User: The target is a STAS/SEC14 domain-containing protein from Pontibacterium.

Target sequence: MALSSEFEEKDGYVIARISGVEALPNEYHEQVRLILAYCEATQCFNVLIDETEAHSCFTVKQEYELSSWLLSNPLMVKMKRIAWIGKQDKYERAKVFEGFTRIQDIDFHVFRRREGAERWLRGGSR

Starting nanobody, numbered sequentially: DVQLVESGGGLVQPGGSLRLSCAASESFFRGNSMAWYRQGPGEQRELVAVITADGRAPYADSVKGRFTISRDNAKNMVYLLMSNLRPEDTAVYYCNRNRYGPWGQGTQVTVSS

Predicted structure:
Amino acid sequence: MALSSEFEEKDGYVIARISGVEALPNEYHEQVRLILAYCEATQCFNVLIDETEAHSCFTVKQEYELSSWLLSNPLMVKMKRIAWIGKQDKYERAKVFEGFTRIQDIDFHVFRRREGAERWLRGGSR
Amino acid sequence: DVQLVESGGGLVQPGGSLRLSCAASESFFRGNSMAWYRQGPGEQRELVAVITADGRAPYADSVKGRFTISRDNAKNMVYLLMSNLRPEDTAVYYCNRNRYGPWGQGTQVTVSS
């Protein structure tokens, strides 16, 4: 099942809903480009990345390589608050990535529930 | 000078189709993402769809599967093919590079029985 994404503009943040199977690194790169294109068009750089309907087939090594690619990407300088929600089996890897973003001064946080993520994106505490 | 001319709007029944066009000056269009926005009565202007210079197109969830954005780089044109139109799609439609650019007059789409 090919990756698909769709977007919703909220007051002060964008929701990117990702669905399908993530198995190819170039599709991951494409998702980043689509998210940025949508953010640029709205001029909103607070984003909820909702992967609750997505399934990742990436190995641990591939996830680290993709994370490294993303963290070195100059497009990240435009992003403000980035919230992530997804399936439990990817939660622990997402938490590791969250830790790396502290070193890079990137405001990325993993949430268990959508409600907490949206509260934070609207300007609340984590 | 930036010129943005939207056209192709009209009155259509629910379930119908329309194709919107946007002519832009080359300097505004070339190498840039282009987008369609819409503004319904009493509402804020909202993003509908984006098309990047290389043809990638993210959509708002309210229109995905019903609308198709496309571009013709040789003619500096952007299009929005709208199908299965609903009354809530009634709005003035605008094209632009982003939310804060100069705005054209837009083109009215009215979906009514």
């Amino acid at each position: 099942m090919a990756l698909s994404s769709e977007f919703e503009e909220k007051d002060g943040y964008v929701i990117a809903r990702i669905s399908g199977v993530e198995a190819l690194p170039n599709e991951y790169h494409e998702q980043v480009r689509l998210i940025l294109a949508y953010c640029e068009a709205t001029q909103c750089f607070n984003v909820l990345i909702d992967e609750t309907e997505a399934h990742s087939c990436f190995t641990v090594k591939q996830e680290y390589e993709l994370s490294s690619w993303l963290l070195s990407n100059p497009l990240m300088v435009k992003m403000k608050r980035i919230a992530w929600i997804g399936k439990q089996d990817k939660y622990e890897r997402a938490k590791v990535f969250e830790g790396f973003t502290r070193i890079q001064d990137i405001d990325f946080h993993v949430f268990r529930r959508r409600e907490g993520a949206e509260r934070w994106l609207r300007g609340g505490s984590r | 000078d930036v010129q943005l001319v939207e056209s192709g709007g009209g009155l259509v029944q629910p379930g119908g189709s329309l194709r919107l066009s946007c002519a832009a000056s080359e300097s505004f269009f070339r190498g840039n993402s282009m987008a369609w926005y819409r503004q319904g009565p009493g509402e804020q202007r909202e993003l509908v769809a984006v098309i990047t210079a290389d043809g990638r197109a993210p959509y708002a969830d309210s229109v995905k599967g019903r609308f198709t954005i496309s571009r013709d780089n040789a003619k500096n044109m952007v299009y929005l093919l709208m199908s299965n139109l609903r009354p809530e799609d009634t709005a003035v439609y605008y094209c632009n590079r982003n939310r804060y650019g100069p705005w054209g007059q837009g083109t009215q789409v009215t979906v009514s029985s």

Expert: All structures and effects on binding here are model predictions, with no assay behind them.

User: Evaluate how S33→I/V50→I/P58→I affects the starting nanobody, our baseline.

Expert: It probably underperforms the baseline. In CDR1, I33 reaches the target's helix at A37 and A41, where serine has no steady contact. In CDR2, I50 and I58 keep their predecessors' partners. However, binder L47 and R56 stop packing against target T42 and E30, and binder Y59 loses its backbone hydrogen bond to target F7. These losses may outweigh the gain.

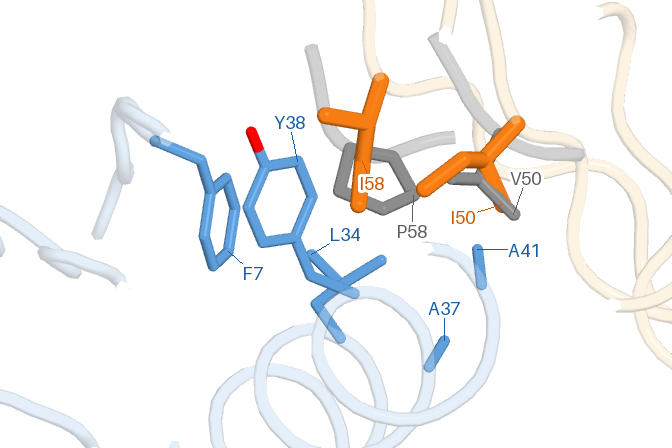
P58→I and V50→I near target F7, L34, Y38 and A41, with old side chains gray, new ones orange and target residues blue. Only one of the repeated predictions is pictured each time, with dashes for its possible hydrogen bonds; the text goes by what most predictions agree on, which may be fewer bonds.

User: True or false: N98→D/R99→S/Y100→Q makes the nanobody a weaker binder.

Expert: True, it is predicted to become much weaker, with no reliable bound structure. In the baseline's CDR3, N98 and Y100 rest against the target's loop residue Q43, while R99 forms a salt bridge with target E9 and a backbone hydrogen bond with A41. Serine cannot replace that charge, though any of the three mutations could contribute.

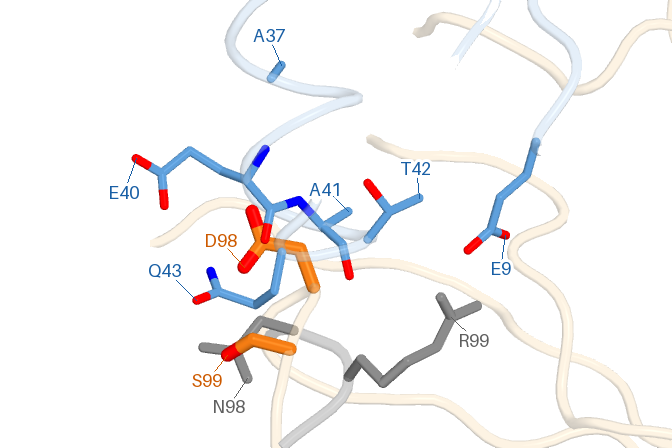
R99→S and N98→D overlaid on the baseline pose, near target E9, A41 and Q43.

User: If I introduce A57→Y/R99→H, what happens to binding?

Expert: Predicted binding decreases sharply, and the model finds no convincing placement. A57 in CDR2 only grazes target L34, so tyrosine may not fit there. Histidine is shorter than arginine and mostly neutral, making it a poor substitute opposite target E9.

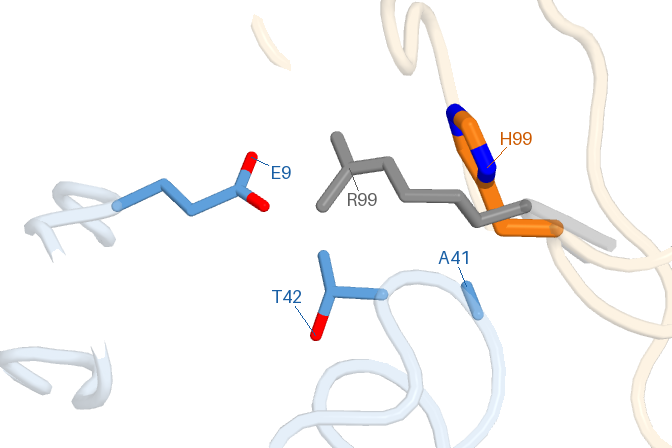
R99→H near target E9, A41 and T42.

User: Evaluate R56→P/Y59→E/R99→S against the baseline.

Expert: It probably falls far short, with no dependable pose. The variant removes the side chains behind two salt bridges, binder R56 to target E30 and binder R99 to target E9. Proline also constrains CDR2, where Y59 pairs with the backbone of target F7. Their separate costs are unknown.

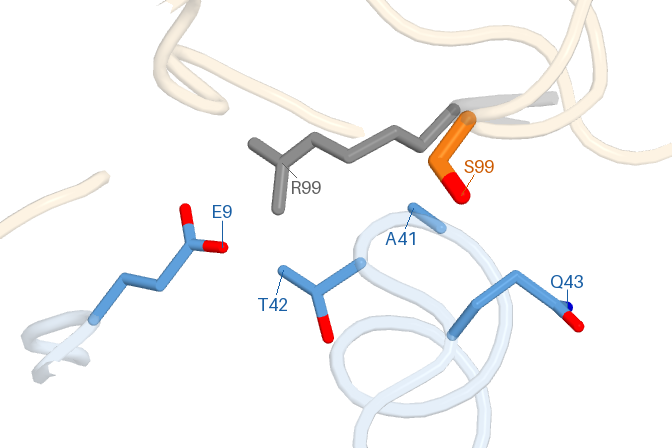
R99→S overlaid on the baseline pose, near target E9, A41 and T42.

User: True or false: F28→I/S33→I/P58→I weakens binding.

Expert: False, it is predicted to bind more strongly and becomes the baseline. I33 adds packing against target A37, E40 and A41, and I58 covers F7, L34 and Y38 as proline does. Isoleucine plausibly suits these largely nonpolar surfaces. The gain comes despite binder L47 losing target T42, V50 losing Y38, and Y59 losing its bond to F7, while binder D54 now sits near the like-charged target E30.

Position 28 has no steady target contact with either residue. This variant differs from the first only in having I28 and keeping V50, and the contacts do not clearly explain their opposite outcomes.

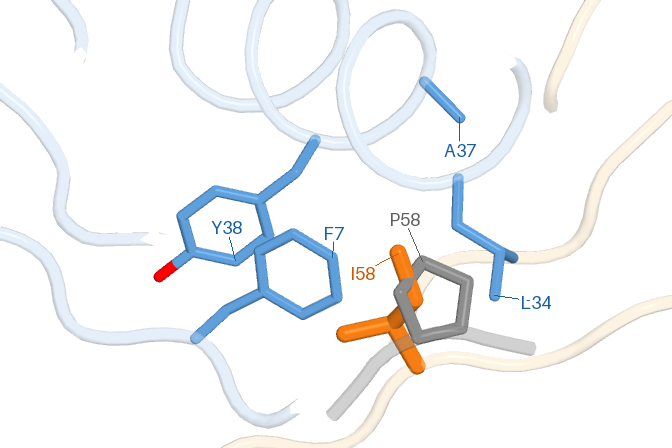
P58→I near target F7, L34 and Y38.

User: What happens to binding with D54→N/R97→H?

Expert: Binding is expected to drop steeply, and the complex can no longer be modelled with confidence. Asparagine in CDR2 should relieve the repulsion from target E30, and R97 in CDR3 only brushes target E40, so the contacts leave this unexplained. R97 might help shape its own loop.

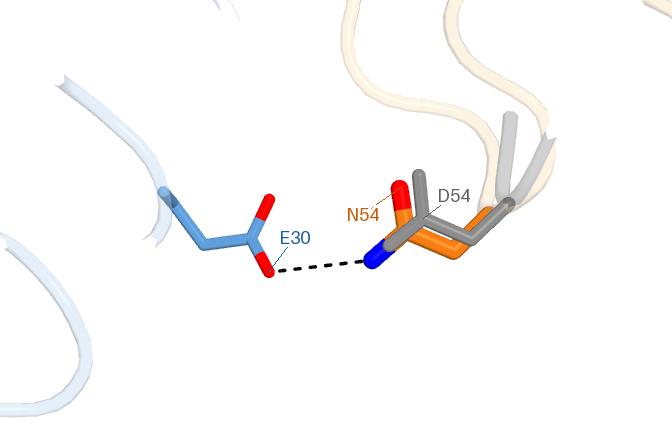
D54→N near target E30.

User: How does D54→N/R56→F compare with the baseline?

Expert: It probably underperforms. N54 escapes the like-charge pairing with target E30 but has no steady contact of its own. F56 lies against E30 without arginine's salt bridge, and an aromatic ring is likely a poor partner for a carboxylate.

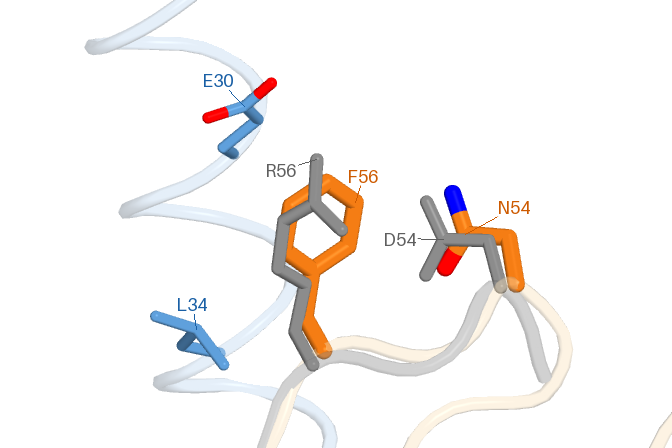
R56→F and D54→N near target E30 and L34.

User: True or false: T52→M/R56→K/R97→H weakens binding.

Expert: True, predicted binding is far weaker. In CDR2, M52 packs against target R33, L34 and A37, where threonine makes only glancing contact. K56 touches target E30 but loses the salt bridge, and H97 skims E40 as arginine does. Both variants with R97→H fare very poorly, which casts suspicion on it without isolating it.

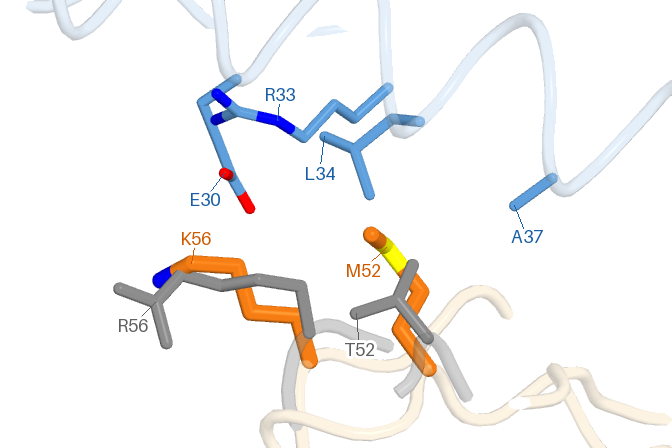
T52→M and R56→K near target E30, R33, L34 and A37.

User: Suppose I introduce V50→P/R56→I/I58→M. What happens to binding?

Expert: Predicted binding falls heavily, leaving no trustworthy pose. In the baseline, V50 meets target A37 and A41, R56 pairs with E30, and I58 covers F7, L34 and Y38. Proline may distort the binder's strand at 50, isoleucine cannot form a salt bridge, and flexible methionine may fit less snugly at 58.

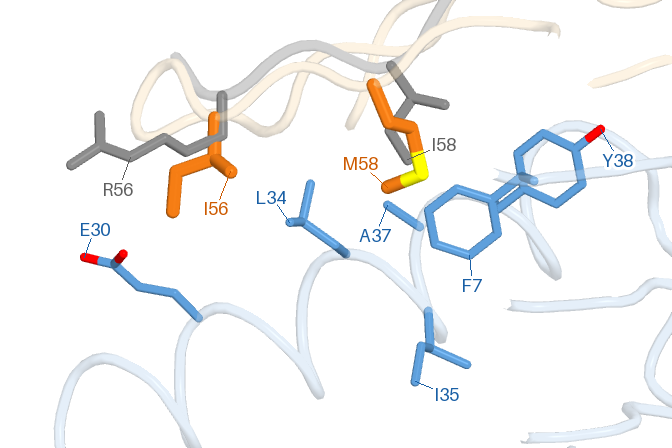
I58→M and R56→I near target F7, E30, L34 and Y38.

User: Evaluate how R56→W/I58→L/R99→S affects this binder.

Expert: It probably does far worse than the baseline, and its placement is uncertain. Leucine keeps position 58 hydrophobic, but the arginines that pair with target E30 and E9 are both gone. Serine is also probably too short to reproduce R99's packing against target T42.

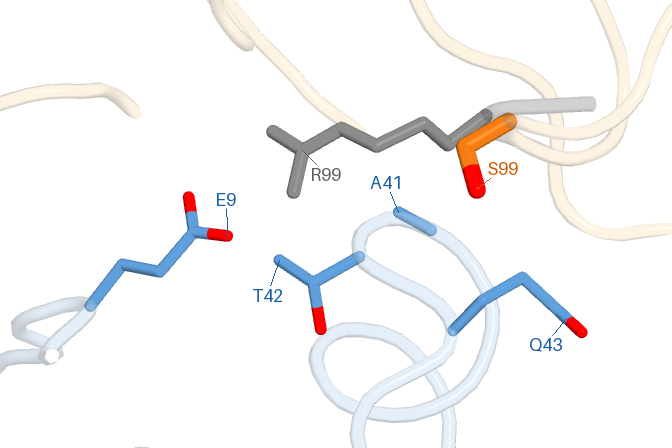
R99→S overlaid on the baseline pose, near target E9, A41 and T42.

User: True or false: R56→N/R97→N/R99→Q makes it a weaker binder.

Expert: True, it is predicted to be much weaker, with no credible bound structure. Three arginines near target E30, E40 and E9 become neutral amides. These can donate hydrogen bonds, but the acidic surface probably needs some positive charge opposite it.

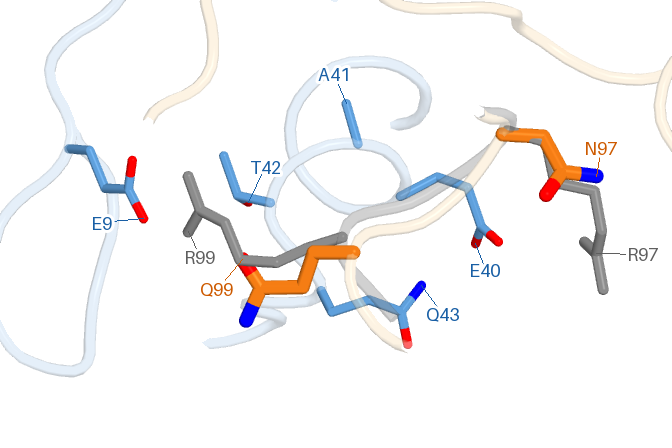
R99→Q and R97→N overlaid on the baseline pose, near target E9, E40 and A41.

User: If I introduce Y100→V, what happens to binding?

Expert: Predicted binding increases, and this variant becomes the baseline. Valine packs against target Q43 just as tyrosine does, so this CDR3 contact does not seem to need a ring or hydroxyl. The gain belongs to this single mutation, although the contacts do not show why. A compact side chain may simply sit more comfortably.

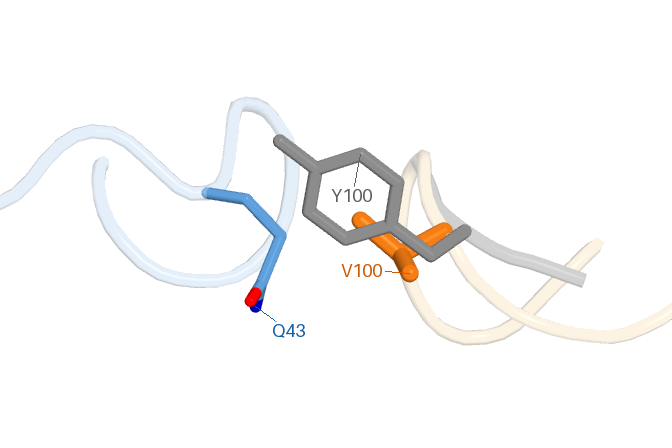
Y100→V near target Q43.

User: Evaluate N98→V/R99→T/V100→S against that baseline.

Expert: It probably underperforms by a wide margin, with no well-defined pose. Both binder residues touching target Q43 change, and threonine lacks the charge and reach to pair with target E9. Serine, histidine, glutamine and threonine at 99 all accompany a loss of the pose, which suggests arginine matters, though it never changes alone.

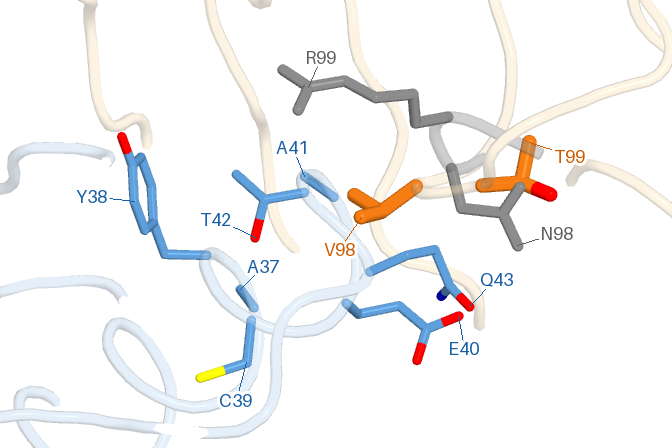
R99→T and N98→V overlaid on the baseline pose, near target E40, A41, T42 and Q43.

User: True or false: V50→I/R56→G weakens binding.

Expert: False, predicted binding strengthens, and both mutations carry forward. I50 packs against target A37, Y38 and A41, where the baseline's valine reaches only A41. G56 gives up the salt bridge to target E30 and hardly touches E30 or L34, while binder D54 gains a salt bridge to target R33.

Glycine may let CDR2 settle differently, so the E30 bridge appears dispensable here. V50→I also features in the weaker first variant, so its value may depend on its neighbors.

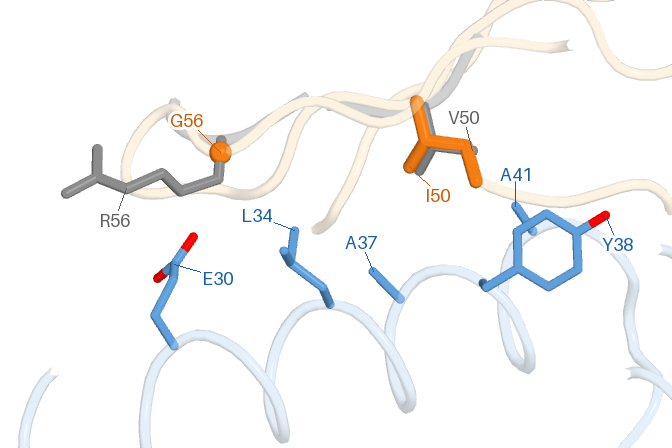
V50→I and R56→G near target E30, A37, Y38 and A41.

User: What happens to binding if I introduce D54→W/I58→R?

Expert: Binding is expected to decrease greatly. W54 has no steady contact, so the bridge to target R33 disappears along with the repulsion from E30. R58 hydrogen-bonds to target S5 and Q31 and still touches F7 and L34, but loses Y38. Binder T52 and N98 gain contact with target L34 and E40, while I50 loses A41. A charge in the hydrophobic patch and the lost bridge may cost more than the new bonds repay.

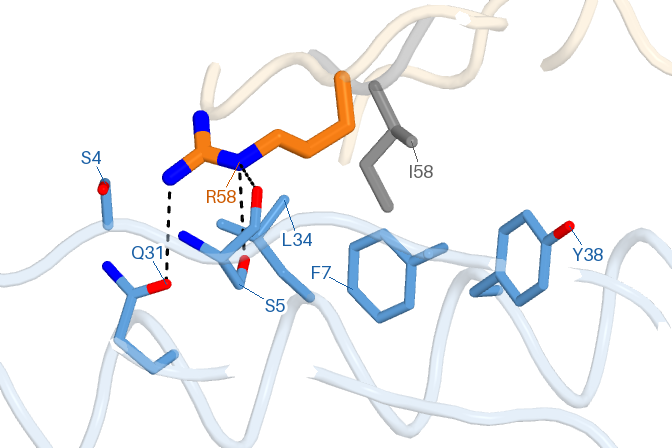
I58→R near target S5, F7, Q31, L34 and Y38.

User: Evaluate how I33→L/G56→A/I58→V affects this binder.

Expert: It probably underperforms the baseline, which stays unchanged. L33 retains target A37, E40 and A41, A56 remains at the fringe of E30 and L34, and binder N98 gains contact with target E40. The shorter V58 keeps target F7 and Y38 but misses L34. That gap is a plausible cause, though the other mutations may contribute.

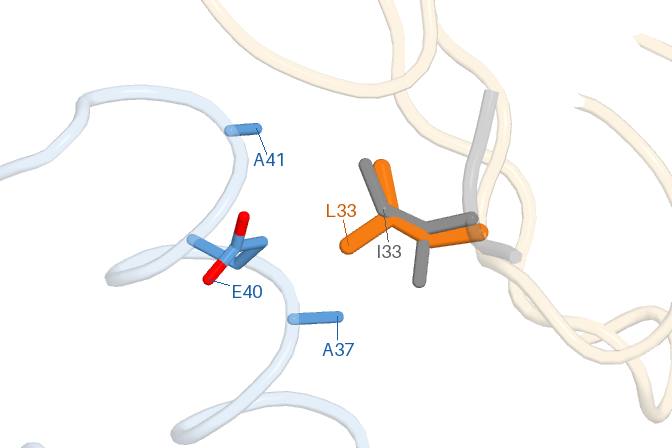
I33→L near target A37, E40 and A41.

User: Which design is best overall, and what does this target want from a binder?

Expert: The best carries F28→I/S33→I/V50→I/R56→G/P58→I/Y100→V. It is predicted to bind far better than the starting nanobody, with a confidently modelled interface.

Final sequence: DVQLVESGGGLVQPGGSLRLSCAASESIFRGNIMAWYRQGPGEQRELVAIITADGGAIYADSVKGRFTISRDNAKNMVYLLMSNLRPEDTAVYYCNRNRVGPWGQGTQVTVSS

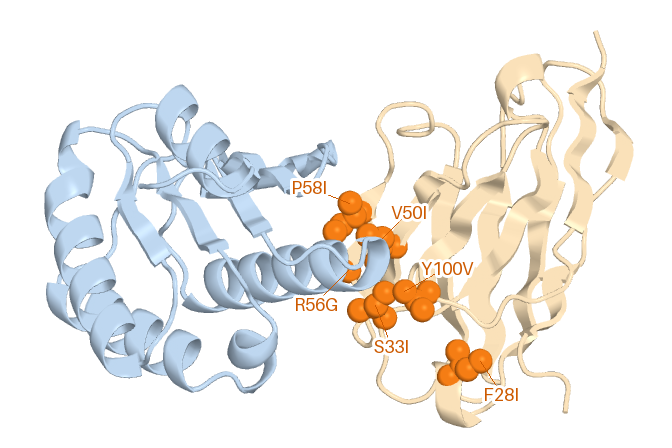
The whole final complex, with the target pale blue, the binder pale orange and side chains that differ from the start as orange spheres.

The predictions favor branched hydrophobic side chains against the target's helix and neighboring strand. Binder I33 and I50 cover target A37 and A41, and I58 spans F7, L34 and Y38. In the binder's framework, L47 packs against target Y38 and A41, and Y37 hydrogen-bonds to the A41 backbone.

Around that core, they favor arginine at binder 99 for target E9, aspartate at 54 for target R33 alongside glycine at 56, and N98 with a compact valine at 100 against target Q43.

They argue against replacing R99 or R97, placing a charged or shorter residue at 58, and putting proline at 50, although each of these appears only in combination with other mutations. Extra contacts alone do not ensure better predicted binding.